Designing a minibinder against an Rrf2 family transcriptional regulator

The starting design is a 76-residue minibinder that lays its first helix across the target, an Rrf2 family transcriptional regulator from unclassified Elusimicrobiota. All structures and binding effects described here are computed rather than measured.

Target sequence: MKITALQEYGMRCLLQLAEREGTKPIQIRTIAEKEGLSADYVGKILMRLRRYGFVKSVRGLNGGYVLSRIPEKISVGEALMSLSEKPVQLKHLKRDLCAQFPGNLKECVHLRACNVRKIWSIIILQVYGNLNRIPLSTLLGDETLVQSNLSEIFSSGNPAAAAPVPAAPPSRGALS

Starting binder sequence: DDYFEWDEEEVIEYVEDYYFVLRQIGSGSNIGNFTDEELRDFARNFYKDVNFSDFDSEEEFESYLESRIKEYFSNQ

Modelled complex:
Amino acid sequence: MKITALQEYGMRCLLQLAEREGTKPIQIRTIAEKEGLSADYVGKILMRLRRYGFVKSVRGLNGGYVLSRIPEKISVGEALMSLSEKPVQLKHLKRDLCAQFPGNLKECVHLRACNVRKIWSIIILQVYGNLNRIPLSTLLGDETLVQSNLSEIFSSGNPAAAAPVPAAPPSRGALS
Amino acid sequence: DDYFEWDEEEVIEYVEDYYFVLRQIGSGSNIGNFTDEELRDFARNFYKDVNFSDFDSEEEFESYLESRIKEYFSNQ
């Protein structure tokens, strides 16, 4: 599983907004300056985050971006999936995962029934099931505090942090 | 094997979002001040003419649309 630049920088942009939650909307240039990224790139990241329901744009002279909901209600797993190159829904594994594998001469001969796909669904469930237990708010603060909060989430299998309700995907046909 | 289609509303949203980004960045010293209806009219006209199968990927399509937005909304 590959961590992409879009995932890395997208999470950093999202945290910039989370640190300022409840203040005035934050301008693209402010985020770009703080993160050492180009304004063009931050703009594209924020468009993707808006597309997937994590941020809103605010028009006007004092406009910019805000989180769409409080950091405690934003799932890290959902954010990382939405920032991946090819987001995958478990209910659509044939479309979202199987169809992207190169090497089949034509359609996959196991498309209708596949035991190997069951293994992939377990891996996706384990990775994102655990990441979905992490609210974005858990990543705020000093590195020591963040480490302690993450350890607490995973030390006893606490389901409370794993239950953020994901936003419905945008209506762009299949999840992009 | 094409996985993407956009409906008209998705095109409109992208046009509105990208225009907002261009205005925020300030590279839009050449990006004029347009009304919401002008943005939507551009998006609807673009949607009528576009064929999504002309693009190898959603990213290629997005880049094409961004170029068209910059071209259309730049100071003429």

On binder helix 1, Y14, Y18, V21 and I25 cover a patch formed by target I28, A39, D40, G43 and M47. Binder F20 rests against target S57, V58, R59, G64 and Y65, while binder Q24 hydrogen-bonds to the backbone of target I28. Salt bridges surround this core: binder D17 pairs with target R50, D36 with target R59, E58 and E62 with target R51, and E66 with target K44.

Each round is compared with the current lead, initially the starting design. Residues belong to the binder unless marked as the target's.

Round 1. Imagine a binder that differs from the starting design only by E16H, V21G and I25Q. How would its affinity compare?

Prediction: Much lower affinity, with no reliable pose. Glycine removes the side chain that meets target I28, G43 and M47 and tends to destabilize helices, while glutamine makes position 25 polar. Lost hydrophobic packing is a plausible cause, though no mutation is isolated.

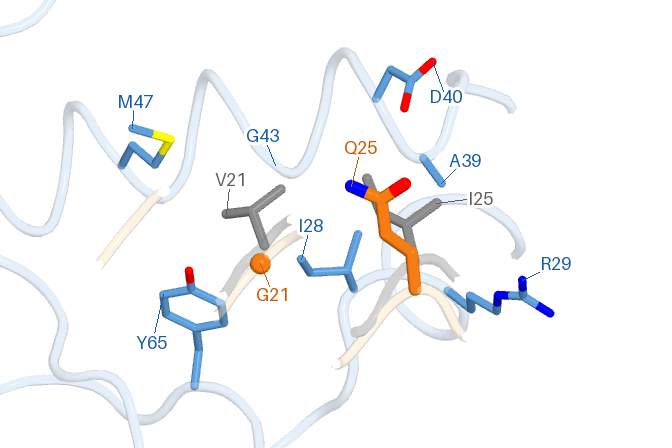
I25Q and V21G overlaid on the earlier pose near target I28, A39 and M47, with old side chains gray, new ones orange and target residues blue. These views use one predicted model apiece and draw its polar contacts as dashes; only those that persist from model to model count as bonds in the text.

Round 2. What is the effect of F20Y, V21A and Q24G on binding?

Prediction: Strongly negative. The variant cannot be placed with confidence. Alanine shrinks a core side chain, glycine cannot reproduce Q24's hydrogen bond to target I28, and tyrosine adds a hydroxyl at a packed site. Any of these may contribute.

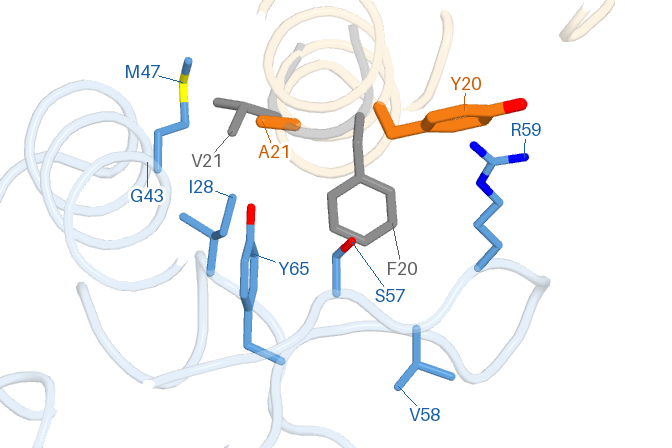
F20Y and V21A overlaid on the earlier pose near target I28, M47 and Y65.

Round 3. What do E10D, E16L and D17H do to the interaction?

Prediction: They loosen it. H17 gains a hydrogen bond to target Y65 but gives up the salt bridge to target R50. D10 and D7 newly pair with target R172, and L16 only grazes target R59. The gains apparently fail to offset the losses, which include E66's packing against target K44.

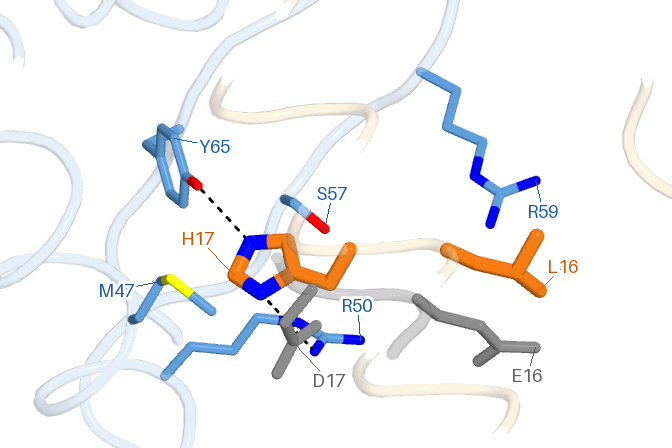
D17H and E16L with target R50, R59 and Y65.

Round 4. Do I25Y, S27D and E66Y do anything to binding at all?

Prediction: Yes, they weaken it greatly, leaving no dependable pose. Tyrosine may be too bulky for I25's place against target I28, A39 and D40, and at position 66 it cannot form a salt bridge with target K44. S27 has no stable contact to lose.

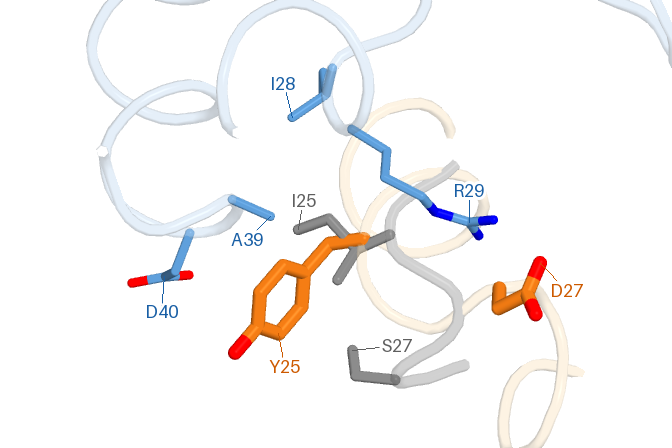
I25Y and S27D with target I28, R29, A39 and D40.

Round 5. How would you characterize the binding outcome of E66D?

Prediction: Improved binding, making this the current lead. Aspartate keeps the salt bridge to target K44 but no longer packs against it. That lysine now hydrogen-bonds to Y14 and touches Y18, suggesting that the shorter acid leaves it room to engage helix 1.

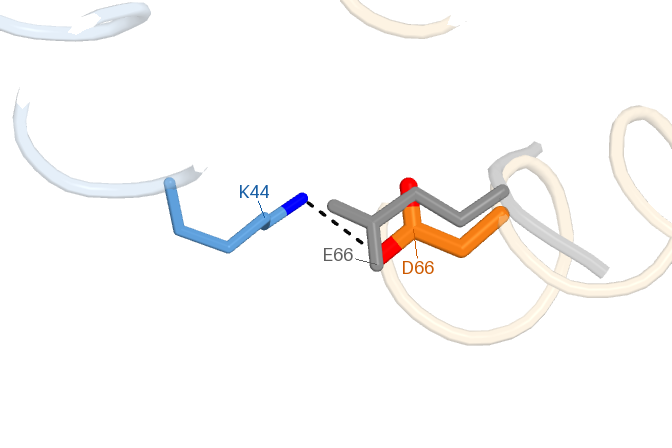
E66D with target K44.

Round 6. Does F55Y leave binding intact?

Prediction: Yes, essentially untouched. Neither ring makes lasting contact with the target from this loop, and the current lead stands.

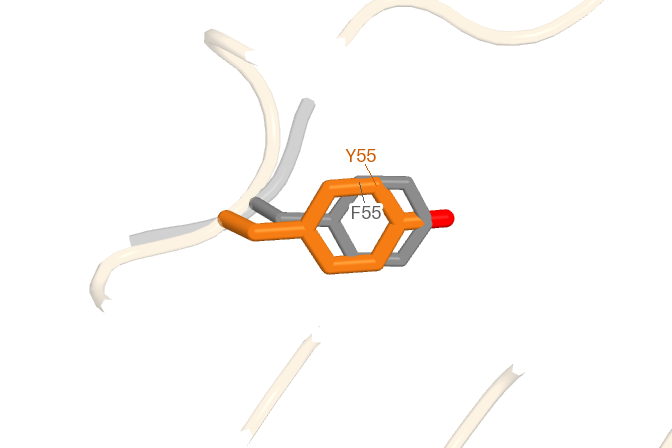
F55Y, with no target residue close enough to draw.

Round 7. Suppose the current lead acquires D17Y, Q24G and D36Y. How would its affinity compare?

Prediction: Much lower affinity, and the pose is uncertain. The mutations remove the acids that pair with target R50 and R59, along with the amide that bonds to target I28. Losing these polar anchors together probably explains the drop.

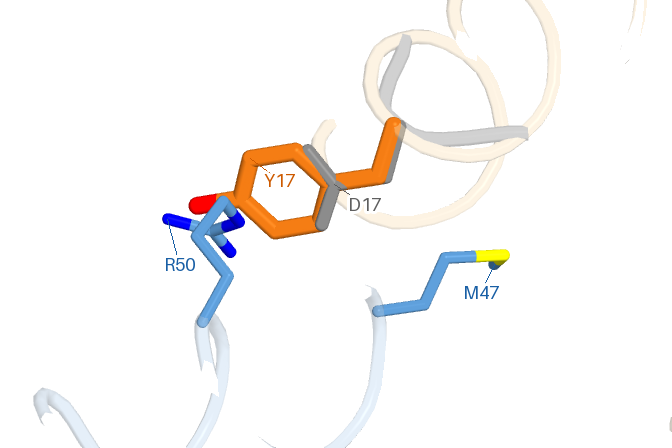
D17Y overlaid on the earlier pose near target M47 and R50.

Round 8. What is the effect of E10R, Q24M and D66H on binding?

Prediction: Negative. The binder shifts, and R10 sits near the like-charged target R51. M24 packs more broadly but lacks the hydrogen bond to target I28. H66 touches target K44 without a salt bridge, and Y14 and Y18 lose that lysine. A new pairing of E13 with target R51 seems insufficient compensation.

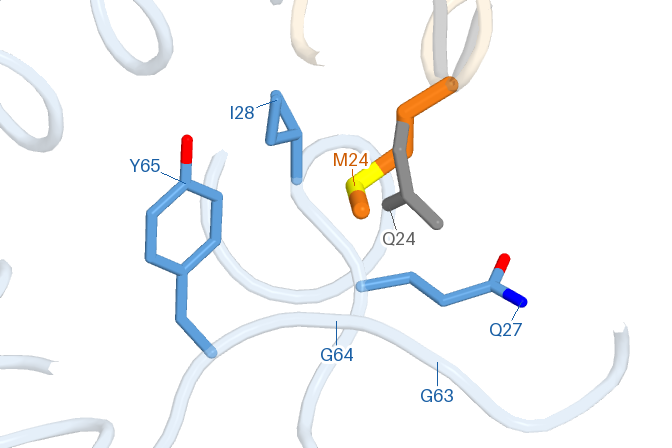
Q24M with target Q27, I28, G64 and Y65.

Round 9. What do I25V, G26F and E58R do to the interaction?

Prediction: They loosen it. The smaller V25 still meets target I28 and A39 but no longer reaches target D40, while F26 merely brushes target R29. R58 brings positive charge close to target R51. Repulsion and reduced packing may both matter.

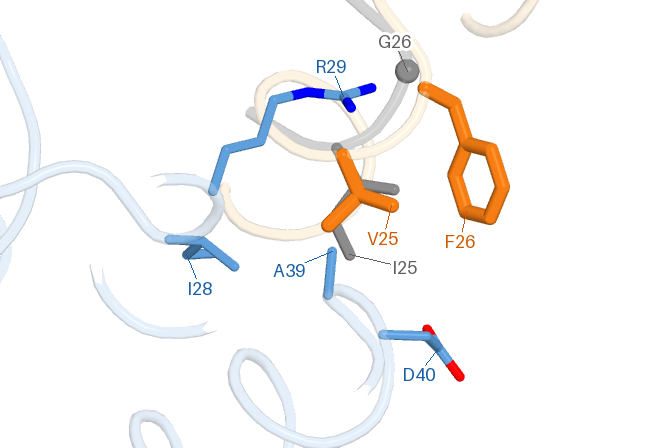
I25V and G26F with target I28, R29, A39 and D40.

Round 10. Do Y14W, D17L and E58D affect binding at all?

Prediction: Yes, they weaken it sharply, and no trustworthy pose emerges. Tryptophan lacks the hydroxyl that Y14 can offer target K44, and leucine cannot form D17's salt bridge to target R50. These seem likelier causes than shortening E58, which has no stable contact in the current lead.

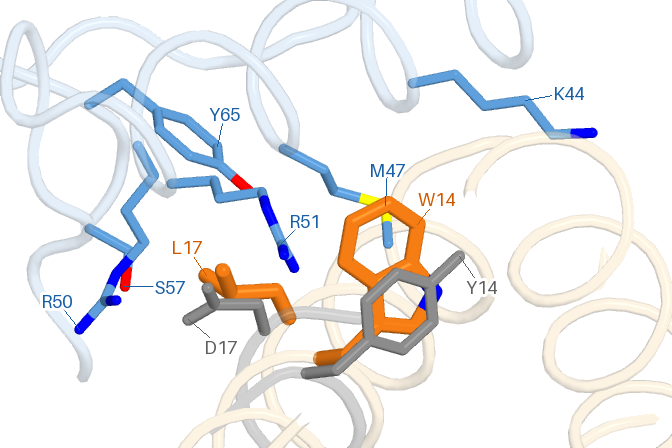
D17L and Y14W with target K44, M47 and R50.

Round 11. What is the binding outcome of D17E, F20Y and S27T?

Prediction: Impaired binding. E17 retains the salt bridge to target R50, and T27 hardly reaches the target. Y20 hydrogen-bonds to the backbone of target V58 and G64 but loses much of phenylalanine's packing, which may be a poor exchange.

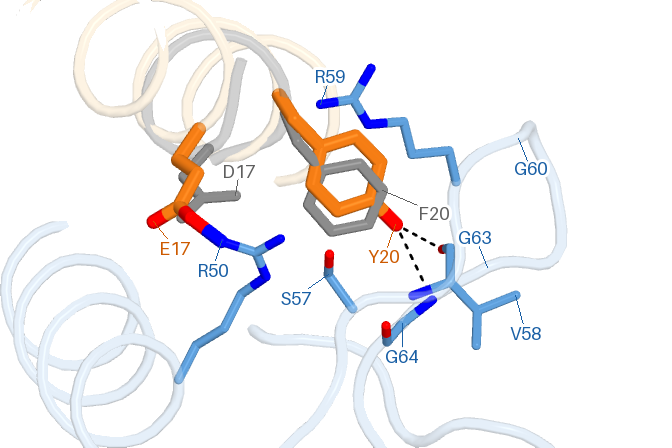
F20Y and D17E with target R50, V58, R59 and G64.

Round 12. Do W6Y, D7T and F55Y leave binding intact?

Prediction: Yes, and they improve it, so all three enter the current lead. Where W6 only skims target R51, Y6 packs against it and forms a hydrogen bond. T7 and Y55 make no lasting contact. Y6 is a plausible contributor, but it is not tested alone.

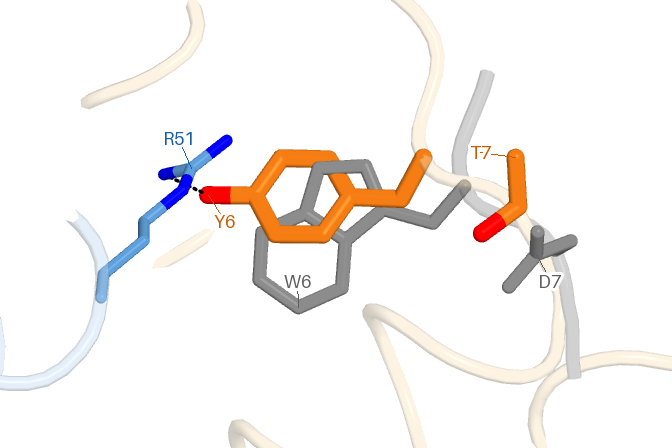
W6Y and D7T with target R51.

Round 13. Imagine the current lead with E13Q, G26L and Y72E. How would its affinity compare?

Prediction: Higher affinity, and all three carry forward. Q13 packs against target R50 in place of E13's salt bridge, while L26 and E72 have no persistent target partner. These contacts do not explain the gain.

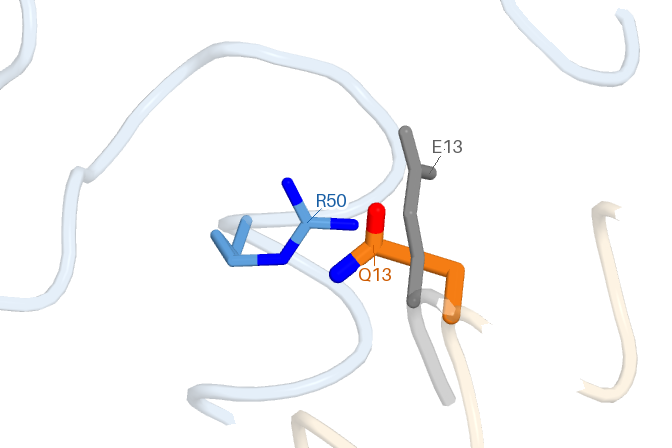
E13Q with target R50.

Round 14. What is the effect of Y18N on binding?

Prediction: Negative. Tyrosine spans target K44 and M47, whereas asparagine reaches only the methionine. The large ring probably matters because it can also cover the lysine's hydrocarbon stem.

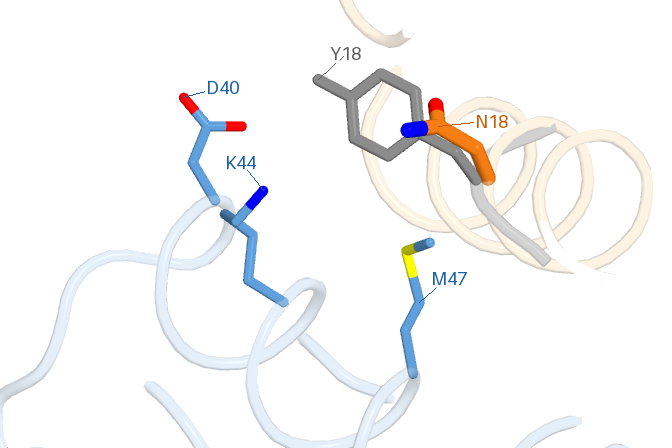
Y18N with target D40, K44 and M47.

Round 15. What do I12K, R68E and K70R do to the interaction?

Prediction: They loosen it. None of the original residues holds a steady target contact. R70 gains a salt bridge to target D40, while elsewhere D2 loses its pairing with target K86. The contacts offer no clear reason for the decline.

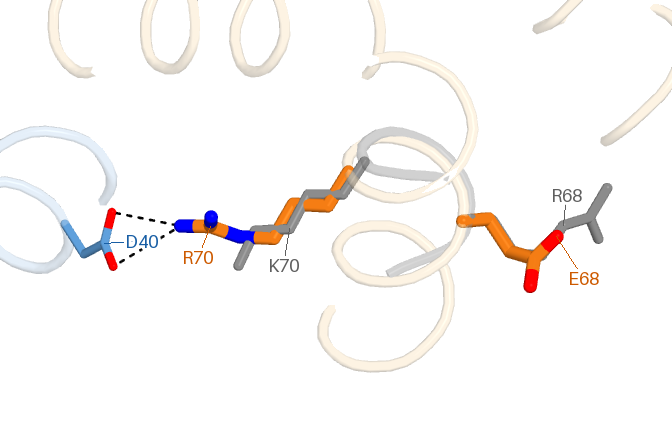
K70R and R68E with target D40.

Round 16. Do Y14V, Q24M and E58Y do anything to binding?

Prediction: Yes, they weaken it severely, leaving the pose unresolved. The replaced side chains supply hydrogen bonds to target K44 and I28 and, from E58 in the current lead, salt bridges to target R51 and R172. Their combined loss is a likely cause.

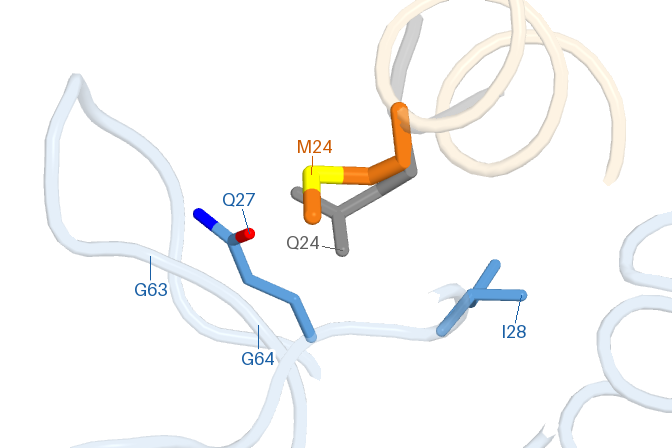
Q24M overlaid on the earlier pose near target Q27, I28 and G64.

Round 17. How would you characterize the binding outcome of I31V?

Prediction: Essentially unchanged binding. This loop position has no regular target contact with either side chain, and the mutation is not kept.

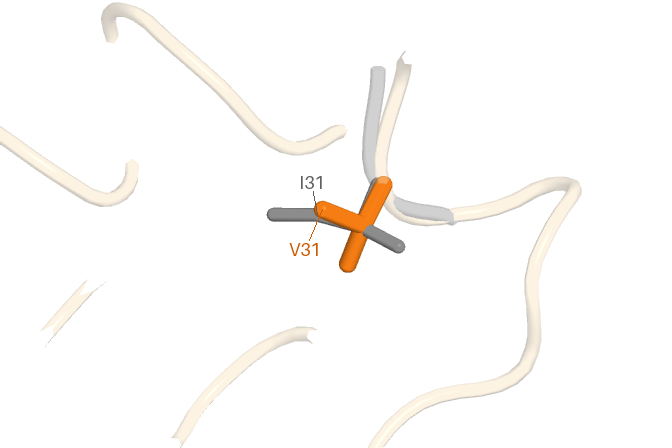
I31V, with no target residue close enough to draw.

The best design overall comes from round 13. It carries W6Y, D7T, E13Q, G26L, F55Y, E66D and Y72E, has a confidently modelled interface, and is predicted to bind far better than the start.

Final binder sequence: DDYFEYTEEEVIQYVEDYYFVLRQILSGSNIGNFTDEELRDFARNFYKDVNFSDYDSEEEFESYLDSRIKEEFSNQ

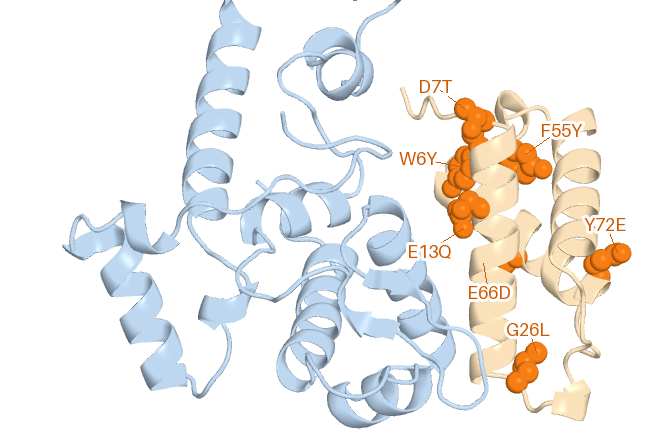
The final complex, with the target pale blue, the binder pale orange and side chains that differ from the start as orange spheres.

The predictions favor preserving the core of helix 1 and adjusting its surroundings. That means tyrosines at 14 and 18 against target K44 and M47, phenylalanine at 20, aliphatic V21 and I25 beside target I28, and glutamine at 24 to bond to that residue's backbone. Of these, only Y18 is tested alone, so the other preferences are inferred from combined mutations.

Around the core, they favor acids facing the target's basic residues: D17, D36, E58, E62 and, at 66, aspartate over glutamate. They argue against shrinking the core side chains, adding bulk at 25, trading F20's packing for hydrogen bonds, removing the acids that face target K44 or sit at position 17, and placing positive charge near target R51.